Tuning a minibinder against the Obg domain

The starting design is a 63-residue, three-helix minibinder that sits against a loop-rich surface on the Obg domain of the GTPase Obg from Campylobacter curvus. Every structure here is modeled, and every verdict on binding is a prediction from a computed interface score, not a measurement.

Target sequence: MFIDSVNLTLSSGHGGAGAVSFRREKHVILGGPDGGDGGDGGDVYLIADNNSHTLAAYKGKRALKAQNGEAGSGRRMTGKKGENLELIVPPGTAVYDAQTNELLADLTKESERVLFLKGGKGGLGNVHFKSSINQAPEYAQKGLPEETRDVRLELKLI

Starting binder: MENPTEEEKEILKKMGKLYIEYAKEKGLDEIDLDQIEEDFKDDPEVIEDMKRLDEVLEEIMKR

Computed backbone of the complex, before any changes:
């Protein structure tokens, strides 16, 4: 029995930061807040596909990462969500934690699609922090962090 | 947003001032907090204050 094996660090994307922005109005030094939210970071999916036959595409790669969410902008514009990372593997691929050896996923069927790492949520723009005490908040929330895992992919070859 | 404590008001005011001065210095119309974090990555006081700000905002939003 032969086992094809590769070690990778997989990361989702972090959320984009919320914006600190204010409306620009004639004769007003500082308008009300209009900062939009950051976009969510991209997720990491594992996908079993019969057209994938080996783990060779991942040999020599150390780390793969989904795209970060984009920061928010003025005029309440939400940042773009980060592009997902889709890790295509042969059916029969198992994914282990590289440190604990815990089985994290076992992709046995064609077209099986597993959410493996969740992207970080986008941060809130300054609009959300408007209050009676502060009608023009000069701060916003950063996006939430990515998830990261060191894994070992294993495919049993007969 | 509901009533911040006096301690919470201090970090909100401090960071608001920092962000606005940063935008003025860079000639920016809006602020990218990821860029601020990168620009101040070697200033541990600013980095810690940004973390405190996030914690305060999260706590206030829960009320």
């Amino acid at each position: 029995m032969f086992i094809d094996s590769v070690n990778l660090t997989l990361s989702s994307g972090h959320g984009g930061a919320g914006a600190v922005s204010f409306r620009r109005e004639k004769h007003v030094i500082l308008g009300g807040p209009d900062g939009g939210d950051g976009g969510d970071g991209g997720d990491v999916y594992l996908i079993a596909d019969n057209n994938s036959h080996t783990l060779a595409a991942y040999k020599g790669k150390r780390a793969l990462k989904a795209q970060n969410g984009e920061a928010g902008s003025g005029r309440r514009m939400t940042g773009k969500k980060g592009e997902n990372l889709e890790l295509i593997v042969p059916p029969g691929t198992a994914v282990y934690d590289a440190q604990t050896n815990e089985l994290l996923a076992d992709l046995t069927k064609e077209s099986e699609r597993v959410l493996f790492l969740k992207g970080g949520k986008g941060g809130l723009g300054n609009v959300h922090f408007k209050s009676s005490i502060n009608q023009a908040p000069e701060y916003a929330q950063k996006g939430l962090p990515e998830e990261t895992r060191d894994v070992r992919l294993e495919l049993k070859l007969i | 947003m509901e009533n911040p404590t006096e301690e919470e008001k201090e970090i909100l005011k401090k960071m608001g001032k920092l962000y606005i001065e940063y935008a003025k210095e860079k000639g920016l119309d809006e602020i990218d907090l990821d860029q601020i974090e990168e620009d101040f990555k070697d200033d541990p006081e600013v980095i810690e204050d940004m973390k405190r700000l996030d914690e305060v905002l999260e706590e206030i939003m829960k009320r």

The binder loop carrying Asp29, Glu30 and Ile31 lies along target Val20, Arg24 and Ser73. Helix 1 meets target Glu138 and Tyr139, helix 2 reaches Ala17, Ala140 and Lys142, and helix 3 covers Phe129 and the stretch from Tyr139 to Lys142. Each round mutates the template, meaning the best design so far. Mutations always refer to the binder.

Q: What does D29E+L33T do?

A: It brings a large predicted loss, and the template stays. Binder Asp29 forms a salt bridge with target Arg24, while Leu33 rests on target Ala17 and Ala140. Glutamate lengthens the acid's reach and threonine offers less hydrophobic surface. Either could hurt, but the mutant's placement is too uncertain to tell.

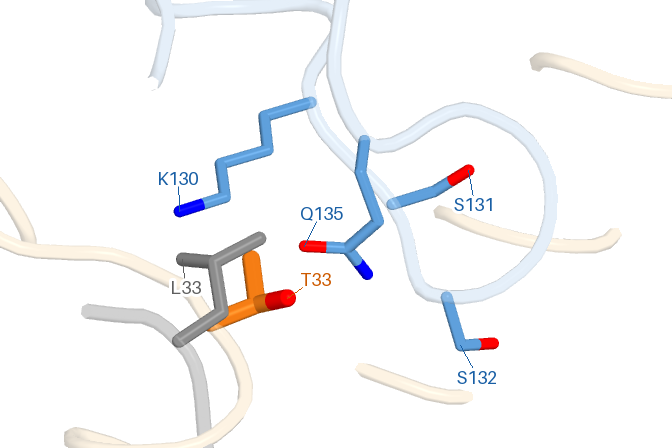
L33T with the old binder overlaid on the new pose, showing the old side chain in gray, the new in orange, and target Lys130, Ser131, Ser132 and Gln135 in blue. These views use one predicted model apiece and draw its polar contacts as dashes; the text follows the consensus of the predictions, so the two can differ.

Q: How does E30D+L57V fare?

A: It ranks far worse, with no reliable docking. In the template, Glu30 hydrogen-bonds to the backbone of target Gly74, and Leu57 nestles among target Phe129, Tyr139, Ala140 and Gln141. Both mutations shorten a contacting side chain, and this round cannot separate their effects.

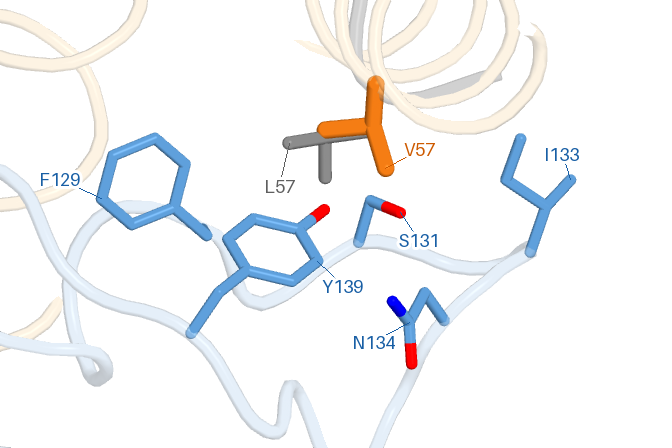
L57V with the old binder overlaid on the new pose, near target Phe129, Ile133 and Tyr139.

Q: What about E30L+D34Y+L57W?

A: The calculation strongly disfavors it and cannot place it with confidence. Leucine cannot make Glu30's side-chain hydrogen bond, tyrosine adds bulk where Asp34 skims the target loop around Ala17, and tryptophan may overfill Leu57's space.

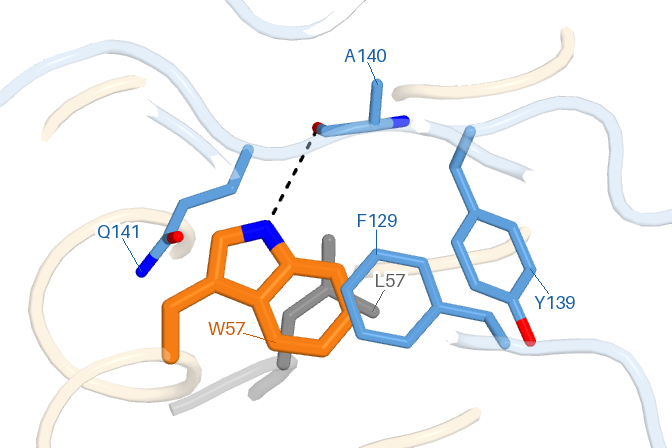
L57W beside target Phe129, Tyr139, Ala140 and Gln141.

Q: Where does L53W+M61S land?

A: It is far inferior by the score. On helix 3, Leu53 touches target Tyr139, and Met61 touches target Leu124 and Phe129. Crowding from tryptophan or lost packing from serine could be responsible, though no dependable pose emerges to check either idea.

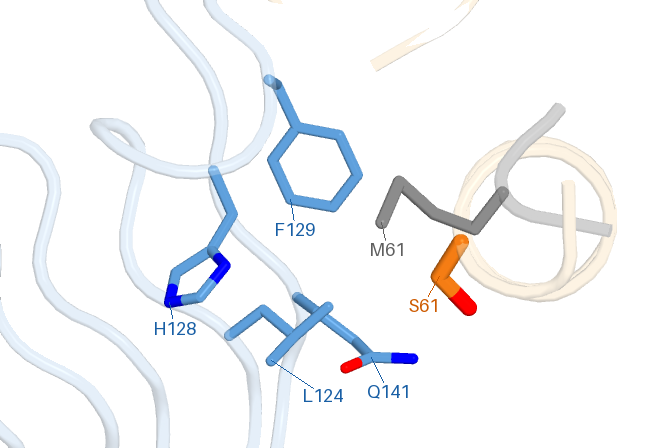
M61S beside target Leu124, His128, Phe129 and Gln141.

Q: What comes of E30T+M61A?

A: A slight predicted gain makes this the new template. Thr30 leans on target Ser21, replacing Glu30's contacts with Ser73 and Gly74. Ala61 gives up methionine's packing, while binder Asn3 picks up target Ile133. Compact, polar threonine may suit the serine-lined surface. Met61 also looks dispensable, so its lost packing alone is unlikely to explain the previous round.

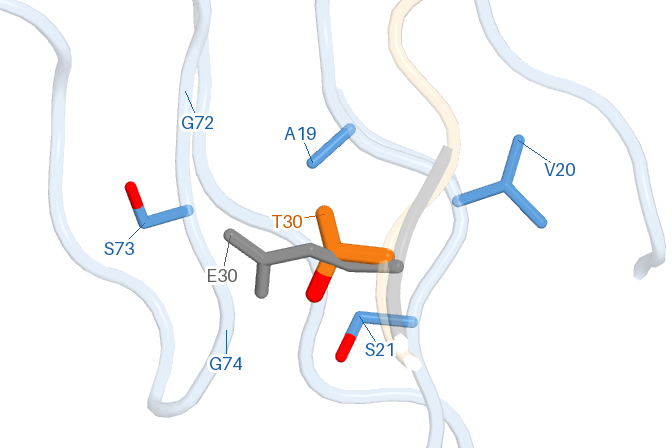
E30T beside target Ser21, Ser73 and Gly74.

Q: How does I36V+L57V+E58D compare?

A: It ranks better, and all three mutations carry forward. Val57 keeps target Phe129, Tyr139 and Gln141 but releases Ala140. Asp58 preserves the hydrogen bond to Gln141, and position 36 stays off the interface.

Elsewhere, binder Thr30 gains target Ser73, Asp32 meets target Ala71, and Asp34 hydrogen-bonds to the backbone of target Ala17. Binder Tyr19 and Leu53 leave Tyr139, and Asp54 loses its bond to the backbone of target Lys142. The shorter side chains may let the binder settle differently. Since L57V is tolerated here, its earlier loss probably reflects E30D or the different background.

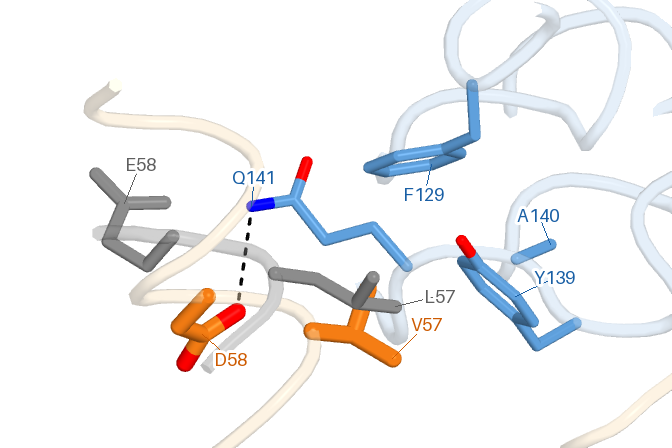
L57V+E58D beside target Phe129, Tyr139, Ala140 and Gln141.

Q: What happens with G16Y+L33I?

A: The predicted loss is large, and the binding mode is uncertain. Binder Gly16, on helix 1, only grazes target Glu138, and there may be no room for a ring. Isoleucine branches closer to the backbone than Leu33 and may fit target Ala17 and Ala140 poorly.

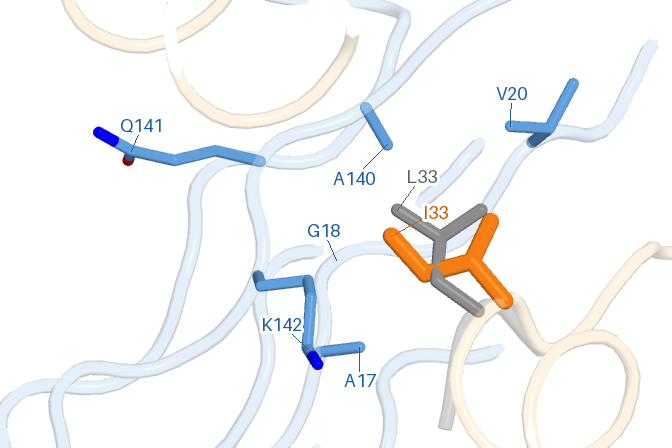
L33I beside target Ala17, Val20, Ala140 and Lys142.

Q: How does T30L+I31Y do?

A: It ranks far worse and finds no trustworthy pose. The template's Thr30 now hydrogen-bonds to target Ser21, using a hydroxyl that leucine lacks. Ile31 lies against target Val20 and pairs with it backbone to backbone, an arrangement a bulky tyrosine might disturb.

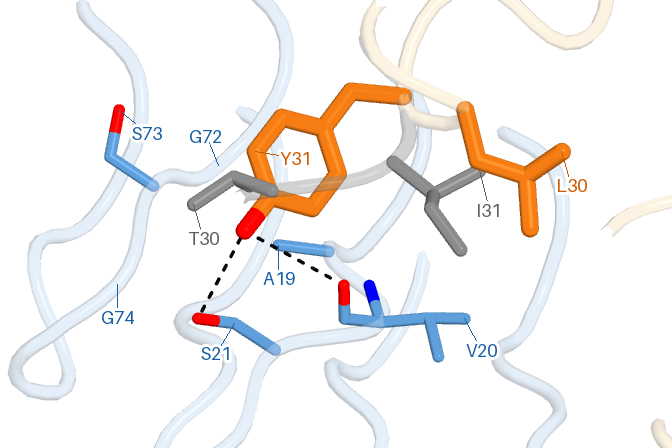
T30L+I31Y beside target Val20, Ser21 and Ser73.

Q: And L12I+D32N?

A: This pair is slightly superior by the score and becomes the template. Ile12 retains target Tyr139, Asn32 retains target Ala71, and binder Ile60 gains contact with Tyr139. Both swaps roughly preserve size. The added packing or the removed charge may help, but neither mutation is tested alone.

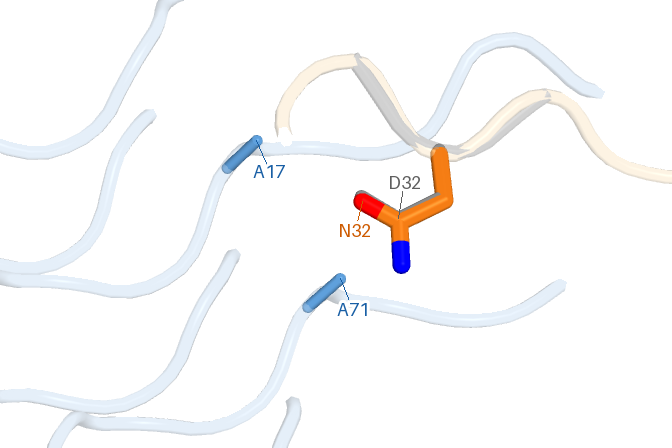
D32N beside target Ala17 and Ala71.

Q: What is the effect of T30D+I31V?

A: It is heavily disfavored by the calculation, leaving the pose unresolved. Aspartate puts a charge where Thr30 meets target Ser21 and Ser73, and valine trims the surface Ile31 offers target Val20. Asp30 has now appeared in two large losses, which is suggestive, although both include another mutation.

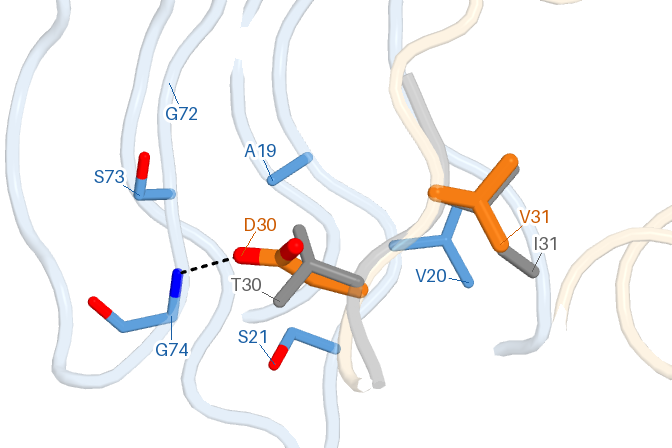
T30D+I31V beside target Val20, Ser21 and Ser73.

Q: Where does A23G+D49N rank?

A: It ranks better and takes over as the template. Neither position, on helix 1 and helix 3 respectively, has a lasting contact with the target before or after. The contacts do not explain this gain.

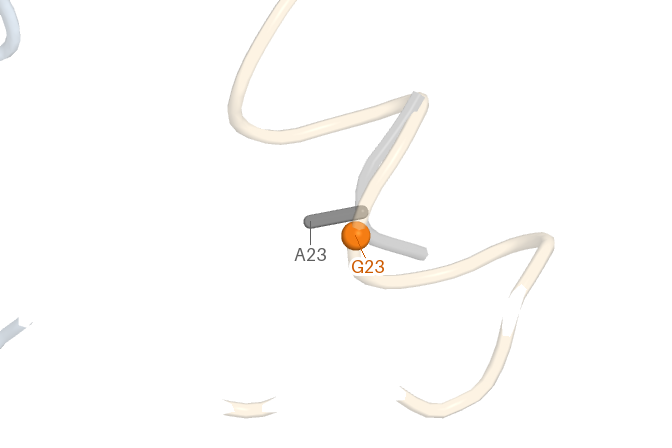
A23G, with no target residue close enough to draw.

Q: What follows from N3I+D34S?

A: A large predicted loss follows. Ile3 settles onto target Ile133, but Ser34 loses aspartate's hydrogen bond to the backbone of target Ala17. Binder Asn32 and Leu33 slip off Ala71 and Ala17, and Glu37 loses its salt bridge to target Lys142. New contacts with target His128, Phe22 and Ser21 do not compensate. Asp34 plausibly anchors this region, since a carboxylate accepts backbone hydrogen bonds well, though N3I may contribute to the loss.

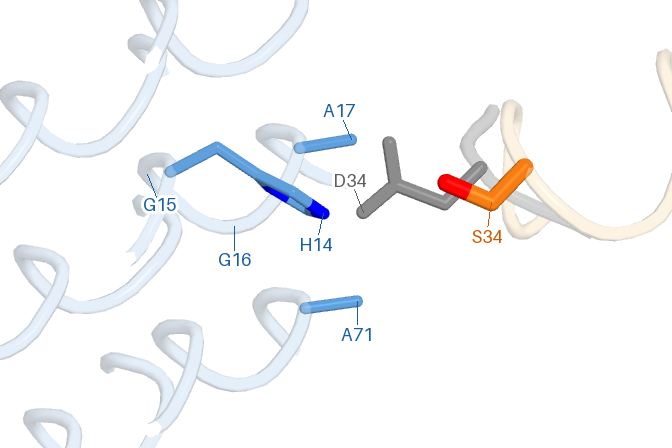
D34S beside target His14, Gly16, Ala17 and Ala71.

Q: How does Y19F+A61M turn out?

A: It is far inferior by the score. Phe19, like Tyr19, sits at the interface's fringe. Ala61 by now touches target Phe129, and methionine adds Leu124 and Gln141. However, binder Asp58 loses its bond to Gln141, and Ile60 leaves Phe129. Binder Leu33 trades target Ala17 for Val20, and Leu53 regains Tyr139. Methionine may displace its neighbors in this template, but the missing tyrosine hydroxyl could also matter.

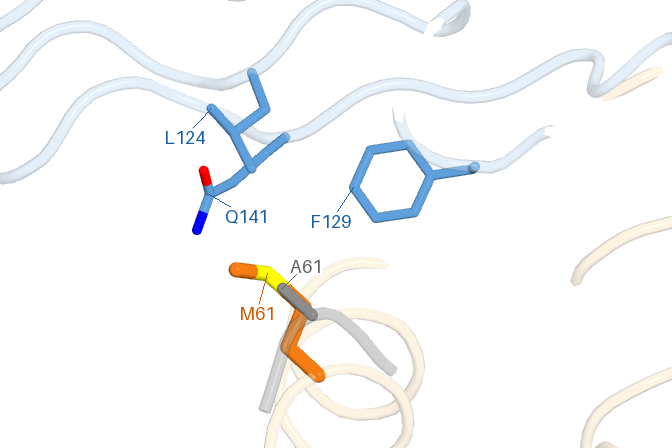
A61M beside target Leu124, Phe129 and Gln141.

Q: What does D29S+L33R+V57M give?

A: It ranks far worse, with no credible placement. Serine cannot keep the salt bridge to target Arg24, arginine brings a long, charged chain to target Ala17 and Ala140, and methionine may crowd Val57's spot by target Phe129 and Tyr139. Any of these could contribute.

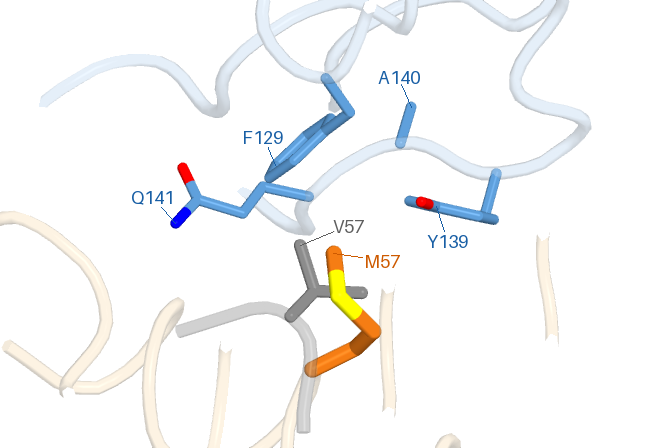
V57M beside target Phe129, Tyr139, Ala140 and Gln141.

The best design is the template from the A23G+D49N round. It carries L12I+A23G+E30T+D32N+I36V+D49N+L57V+E58D+M61A, ranks far better than the start, and has a confidently predicted interface.

Final binder: MENPTEEEKEIIKKMGKLYIEYGKEKGLDTINLDQVEEDFKDDPEVIENMKRLDEVVDEIAKR

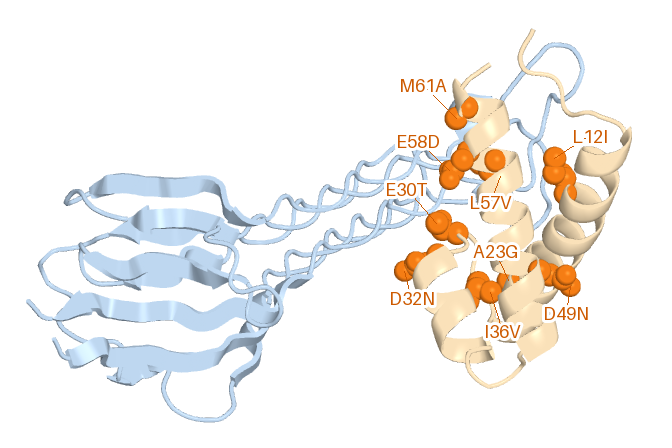
The final complex, with the target pale blue, the binder pale orange and side chains that differ from the start as orange spheres.

So what does this target want? The predictions favor a closely fitted run of binder residues from 29 to 34. Asp29 supplies an acid for target Arg24, Thr30 a small hydroxyl side chain for Ser21, and Ile31 hydrophobic packing and backbone pairing for Val20. Asn32 meets target Ala71, Leu33 covers Ala17 and Ala140, and Asp34 bonds to the Ala17 backbone.

Around target Phe129 and Tyr139, they favor modest aliphatic side chains: binder Ile12, Val57, Ile60 and Ala61. Acids complete the interface, with binder Glu37 and Asp54 facing target Lys142 and Asp58 bonding to target Gln141.

They disfavor designs that replace binder Asp29, Ile31, Leu33 or Asp34, put leucine or aspartate at 30, or add bulk at 53, 57 or 61. Because every round combines mutations, these are patterns across designs, and no single substitution's effect is established.